The target is a BolA family protein from Methylotenera, possibly a single domain of it, and the binder is a nanobody. Both chains are numbered sequentially, without an antibody numbering scheme.

Target sequence: MLSAQQLETYITQNLACDYIKVLGDDGTHFEAVIVSPEFVGKTMIKQHQLVYAALGDRMRAEIHALSMRTLTPEAWLKLQGGN

Starting nanobody: QVQLVESGGGLVQAGGSLRLSCAVSGRSFERLRVGWFRQAPGKEREFVAGIIVFINLTYVADSAKGRFTISRDNAKNSVYLQMDSLKPEDTALYYCAATSNLSGWERWGVDDFDYWGQGTQVTVSS

Co-folded model of the target and the binder:
């Protein structure tokens, strides 16, 4: 059974992350928030492609559904600054 | 099939504090966005503060910034609104609301939420 913690590990091994959180309580449908300096200057489509590349072919085959929000560190800081 | 029960309202003197609680049942707590709204007599229901539970990301309306803090307790499936430096204009019926729609994180309108509690009254005397 694929876990949220396993996805976090696979992604962070191949993509620099300032923050990552994966929710996957059913083991097949995952929600993710990924913050990376590598996303700077890239479209959302390219940011998502970086995440899929970090996951590799085997992990992609095992994930039924992954919904992700990708953010630059600056965008993440702005969201947190509204406290 | 989400149930929300608010508590902690009451009568308090201006400058005082109250802590509202929202107990959530019926669906996975971590998959929810939860918001506090308020409605004063003769006014429309307005957003006060909200939280995206699984990432603990919070938002507070301008009228409450610096005075109100929203938080969560995953073990108790609960969301809290700590209200400090209360003013008479904070008098309202306070509602807890939730949605399982994690898209549109910045949309905190009444129409964006599916489940609503019955409300708890907060009255701030001058």
């Amino acid at each position: 059974m694929l876990s949220a913690q396993q996805l976090e590990t696979y992604i962070t091994q191949n993509l620099a992350c300032d923050y990552i959180k994966v929710l996957g309580d059913d083991g097949t449908h995952f929600e993710a928030v990924i913050v990376s300096p590598e996303f700077v200057g890239k479209t959302m489509i390219k940011q998502h492609q970086l995440v899929y590349a970090a996951l590799g072919d085997r992990m992609r085959a095992e994930i039924h559904a992954l919904s992700m929000r990708t953010l630059t560190p600056e965008a993440w800081l702005k969201l947190q600054g509204g406290n | 099939q989400v149930q929300l029960v608010e508590s902690g309202g009451g009568l308090v003197q201006a400058g005082g504090s109250l802590r509202l609680s929202c107990a959530v049942s019926g669906r996975s707590f971590e998959r929810l966005r939860v918001g506090w709204f308020r409605q004063a007599p003769g006014k429309e229901r307005e957003f006060v503060a909200g939280i995206i539970v699984f990432i603990n990301l919070t938002y507070v309306a301008d009228s409450a910034k610096g005075r109100f803090t929203i938080s969560r307790d995953n073990a108790k499936n609960s969301v809290y609104l700590q209200m400090d430096s209360l003013k008479p204009e904070d008098t309202a019926l306070y509602y807890c609301a939730a949605t399982s729609n994690l898209s549109g994180w910045e949309r905190w309108g009444v129409d964006d939420f599916d489940y609503w509690g019955q409300g708890t009254q907060v009255t701030v005397s001058s």

The site spans a sheet carrying target Y19, K21, L23, V33 and R69, a loop bearing D25, and a helix with W76 and L79. The nanobody meets it through R31 in CDR1, F54, I55 and L57 in CDR2, and W105 in CDR3. All structures here are computed, and the binding outcomes are predictions drawn from them, not measurements. Each step changes the template, the best design so far, and is compared with it.

## Step 1

What is modeled first is S28D with I55L, and it appears to impair binding severely. No reliable pose emerges. Binder I55 rests against target Y19, K21, V33 and W76, where leucine's different branching may fit poorly. Aspartate at 28 could also repel nearby target D25.

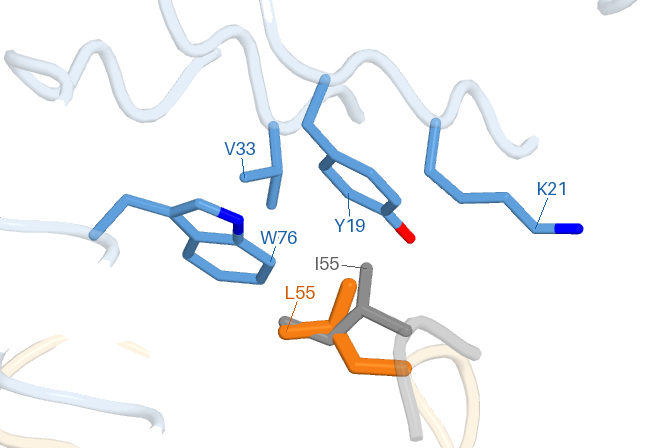
I55L beside target Y19, K21, V33 and W76, with the old side chain gray, the new orange and the target blue. The close-ups each come from a single predicted structure, whose polar contacts are dashed; the text follows the consensus of the predictions, so the two can differ.

## Step 2

R31Y, L57F and T58I are predicted to be strongly unfavorable. The model cannot place this variant with confidence. Tyrosine cannot reproduce binder R31's salt bridge to target D25, a plausible cost among three simultaneous changes.

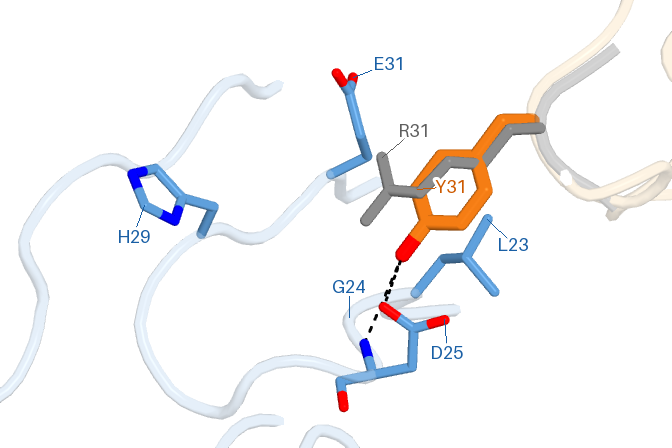
R31Y with target L23, D25, H29 and E31.

## Step 3

The model's output for S28R with I55T is greatly impaired binding. The pose is again uncertain. Binder S28 only grazes the target, so suspicion falls on threonine, which brings a hydroxyl to the largely nonpolar patch around target Y19 and V33.

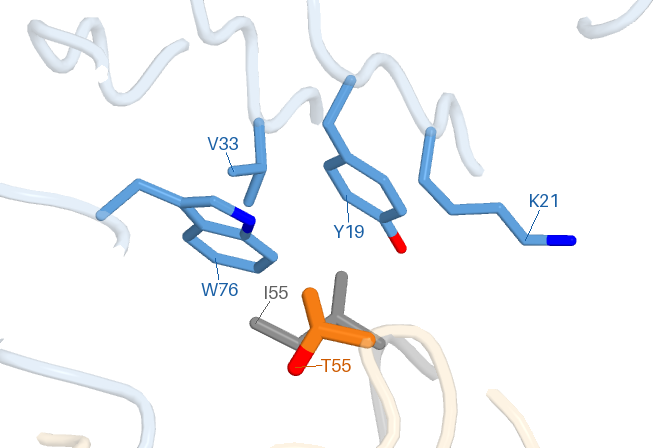
I55T with target Y19, K21, V33 and W76.

## Step 4

Modeled here are R31Y and L57S, which appear to weaken binding. Binder Y31 lies against target L23 and D25 without the salt bridge, and S57 trades packing on the helix for a hydrogen bond to target L79's backbone. The pose shifts toward the target's C-terminus, loosening the hold of binder F54 and I55 on the sheet.

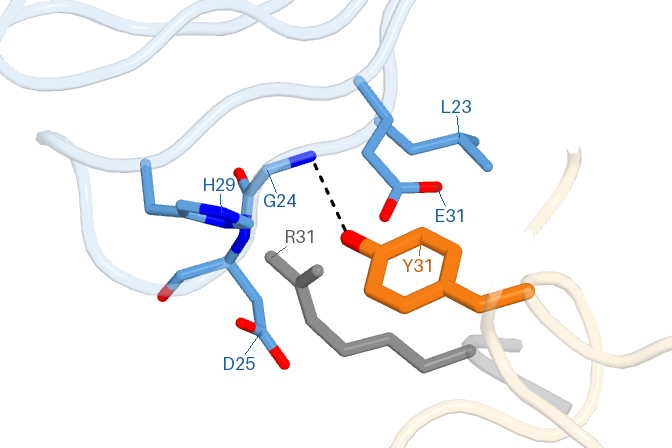
R31Y with target L23, D25, H29 and E31.

## Step 5

F29I, I55V and S103L are favorable in the prediction, and this variant becomes the template. Binder S103 merely brushes target R69, whereas L103 packs against E31, S67 and M68 and hydrogen-bonds to R69 through its backbone. This added contact probably helps, though it is not tested alone. Binder V55 retains target Y19 and V33, and position 29 has no steady contact.

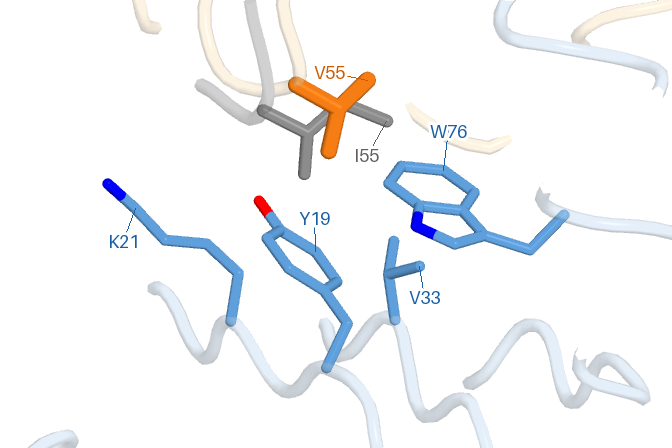
I55V with target Y19, K21, V33 and W76.

## Step 6

For E30L, Y59A and L103G, the model returns much poorer binding. No dependable pose is found. Binder E30 and Y59 scarcely meet the target, so the likeliest cost is removing the leucine that covers target E31, S67 and M68.

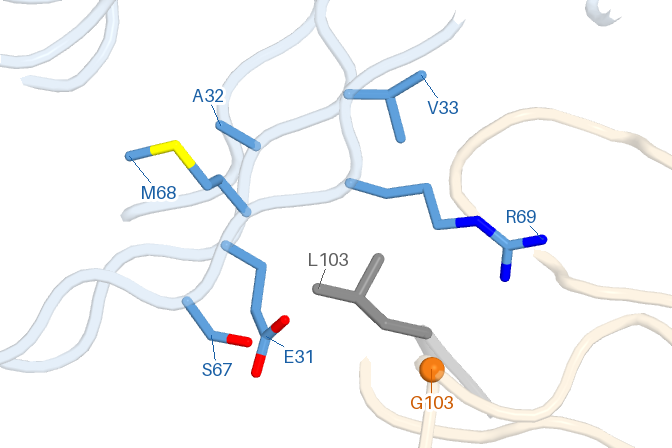
L103G with target E31, S67, M68 and R69.

## Step 7

The next model combines V55I, L103I and W105Y, and binding appears impaired. Binder I103 keeps the backbone bond to target R69 but loses E31, S67 and M68. Y105, smaller than tryptophan, no longer reaches target L71 or W76. These losses seem to outweigh the contacts I55 regains.

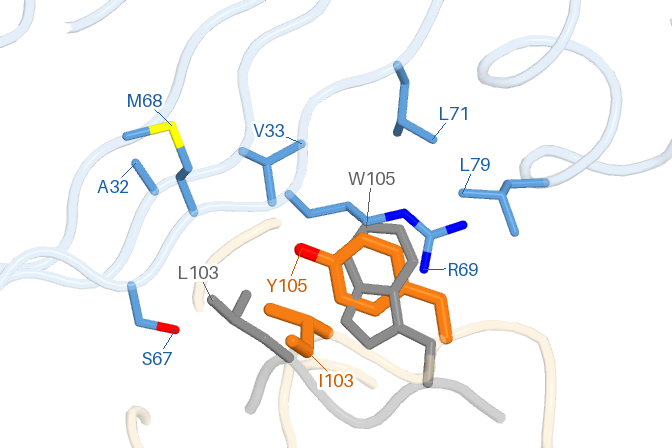
W105Y and L103I with target V33, S67, R69 and L71.

## Step 8

G104A with R107S is computed to be favorable, and both changes join the template. Binder position 104 only skims target R69 before and after, and 107 makes no lasting contact. The contacts do not explain the gain, though alanine may stiffen CDR3.

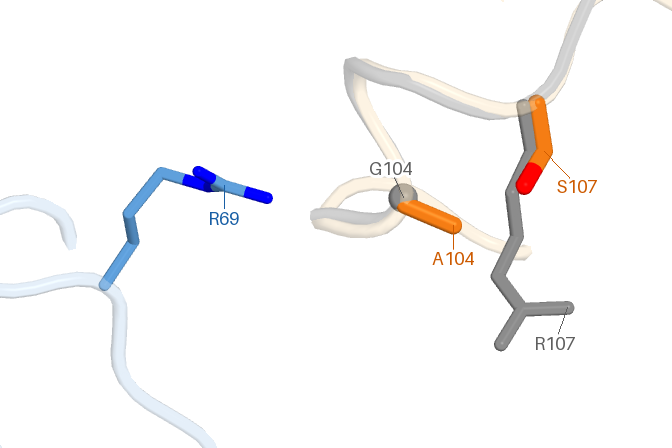
G104A and R107S with target R69.

## Step 9

Model output for L102K, W105Q and E106Q shows sharply impaired binding. No trustworthy pose results. The changes remove binder L102's packing on target E31, the broad W105 ring spanning V33 to L79, and the charge pairing binder E106 with target R69. Their effects cannot be separated.

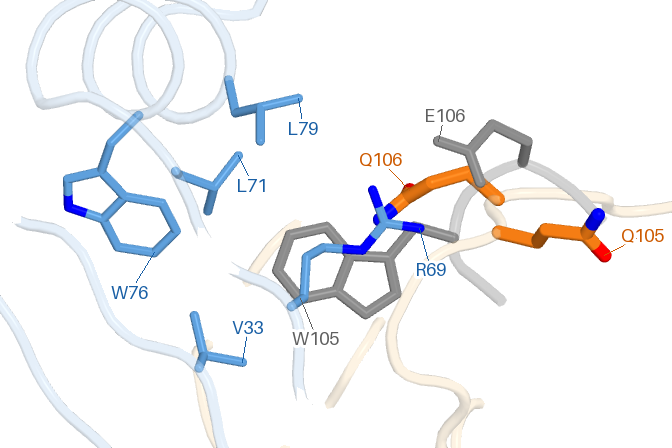
W105Q and E106Q, laid onto the template's pose, with target V33, R69, L71, W76 and L79.

## Step 10

What is modeled in this case is R31L, F54L and V55I, and binding appears far weaker. The placement is uncertain. Binder R31 loses the charge that pairs with target D25 and E31, while position 54 loses the ring covering K21, L23 and V33.

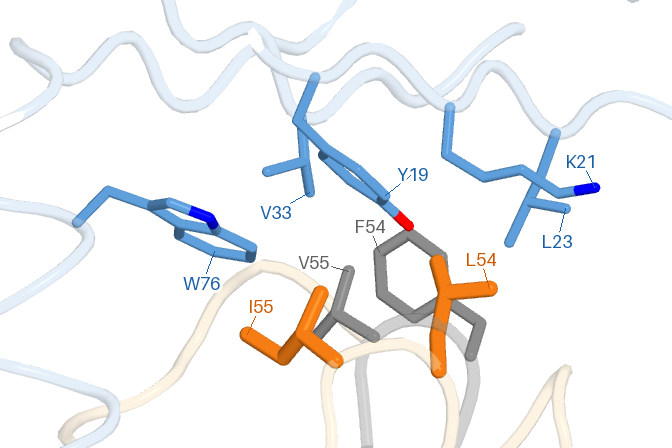
F54L and V55I with target Y19, K21, L23 and V33.

## Step 11

L57K with L103F is predicted to be highly unfavorable. Binder K57 hydrogen-bonds to the backbone of target L79 and Q80 but leaves W76, and F103 trades target E31 for V33 and R69. Since contacts remain plentiful, they explain little of so large a decline.

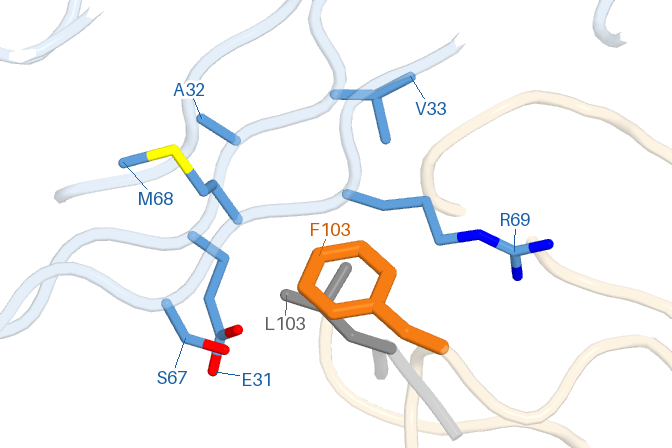
L103F with target E31, V33, S67, M68 and R69.

## Step 12

The model reports greatly reduced binding for F54L, Y59I and E106D. It settles on no clear pose. Binder position 54 again lacks its ring, and aspartate, though still acidic, may be too short to reach target R69.

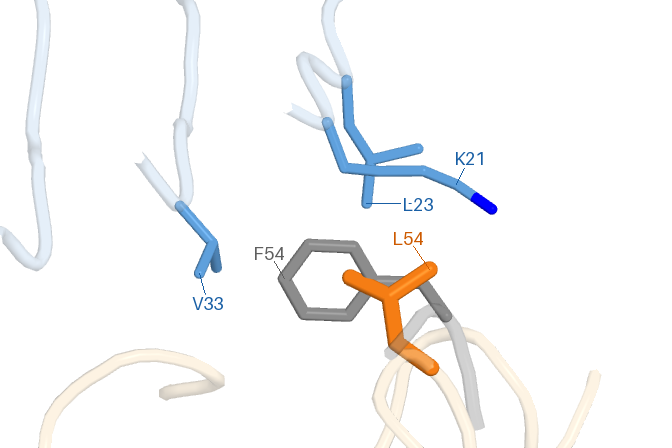
F54L with target K21, L23 and V33.

## Step 13

Modeling L57F, L102Y and L103E suggests impaired binding. Binder F57 keeps the same helix contacts, but Y102 hardly meets target E31, and E103 retains only the backbone bond to R69. Binder E106 also loses its salt bridge, so the trouble probably lies in CDR3.

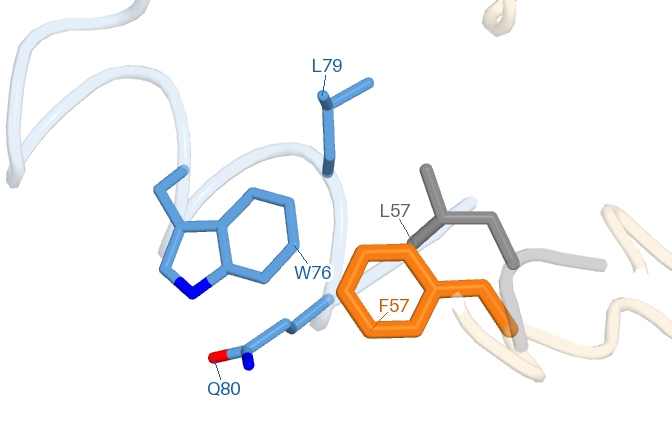
L57F with target W76, L79 and Q80.

## Step 14

F54L with W105Y is strongly unfavorable by prediction. No convincing pose is obtained. Both changes shrink binder aromatics that meet target V33, which may leave the center of the site poorly covered.

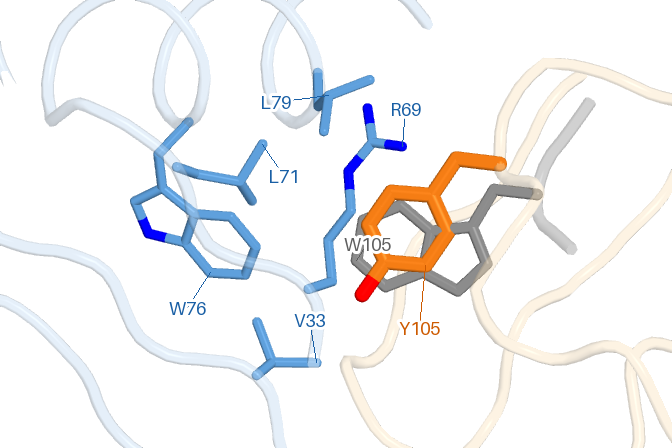
W105Y with target V33, R69, L71, W76 and L79.

## Step 15

For R31K, V55I and L103D, the output is much weaker predicted binding. Binder K31 preserves the salt bridge to target D25, but not the one to E31. D103 gains a hydrogen bond to target S67 yet places its charge beside E31, a likely repulsion. Binder E106's salt bridge disappears too.

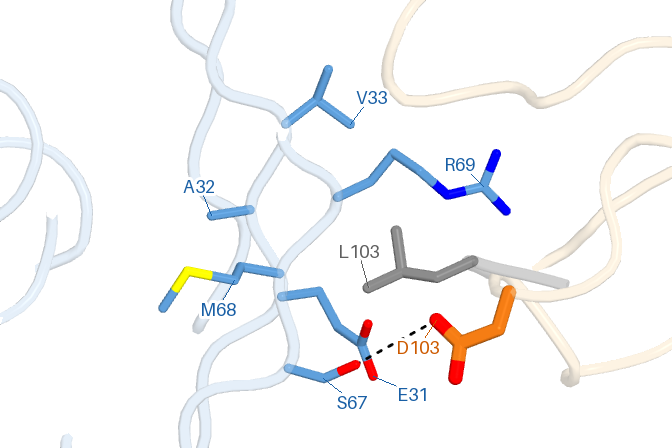
L103D with target E31, S67, M68 and R69.

## Step 16

Here the model tests I52V, L57V and N101D, which appear to enhance binding and are carried forward. Binder V57 keeps target W76 and L79 while releasing Q80, and positions 52 and 101 have no steady contacts. The gain has no evident source in these contacts, although a compact valine may sit better against the helix.

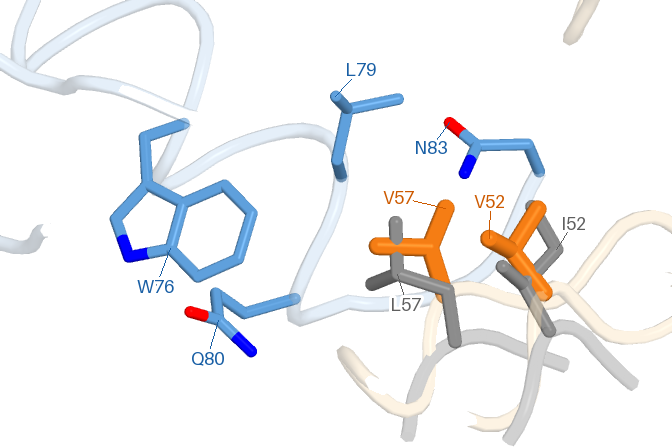
L57V and I52V with target W76, L79, Q80 and N83.

## Step 17

F54L, Y59V and L103F are computed to be very unfavorable. Binder L54 loses target V33, and V59 gives up tyrosine's contact with N83. F103 touches more of the sheet than leucine does, but touching more evidently need not mean fitting better.

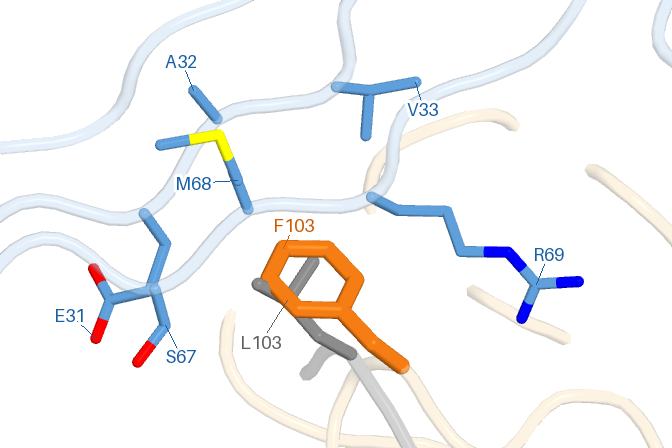
L103F with target E31, A32, V33, S67, M68 and R69.

## Step 18

Model output for F54V, V55L and T58Y indicates severely impaired binding. The pose is unresolved. Two binder side chains on the target's sheet change shape, and a bulky tyrosine may disturb position 58's backbone hydrogen bonds with target N83.

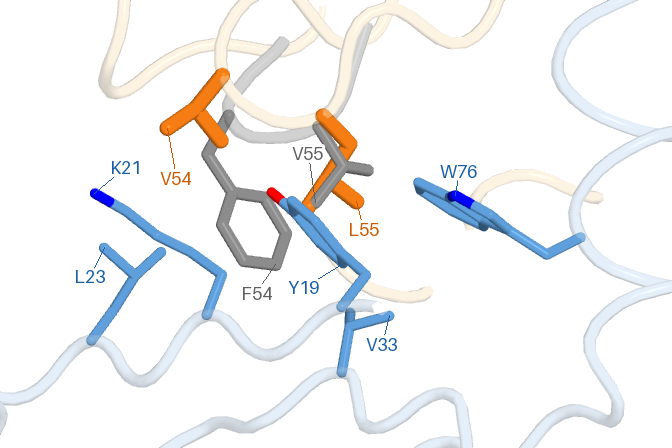
V55L and F54V with target Y19, K21, L23 and V33.

## What the predictions favor

The best design comes from step 16 and carries F29I, I52V, I55V, L57V, N101D, S103L, G104A and R107S. It is predicted to bind far better than the start, with moderate confidence in its interface.

Final nanobody: QVQLVESGGGLVQAGGSLRLSCAVSGRSIERLRVGWFRQAPGKEREFVAGIVVFVNVTYVADSAKGRFTISRDNAKNSVYLQMDSLKPEDTALYYCAATSDLLAWESWGVDDFDYWGQGTQVTVSS

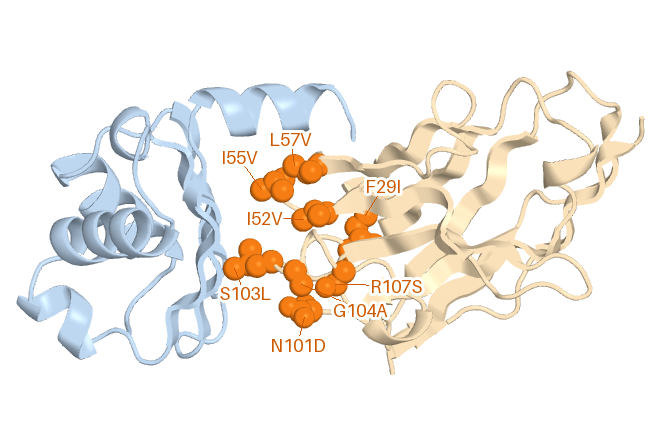
The final complex, target pale blue and binder pale orange, with changed side chains as orange spheres.

Because every step combines changes, individual preferences remain inferences. The predictions favor a nonpolar core: binder F54 over target K21, L23 and V33, W105 across V33, R69, L71 and L79, and L103 against E31, S67 and M68. Compact valines suit binder position 55 on the sheet and 57 on the helix. Around this core, binder R31 pairs with target D25 and E106 with R69, L102 rests on E31, and T58 and Y59 hold N83.

The models argue against shrinking the aromatics at 54 and 105, losing either salt bridge, or putting the polar side chains tried at 55 and 57. At 103 they favor leucine over glycine, isoleucine, phenylalanine and the acids, which face the target's own negative charge at E31.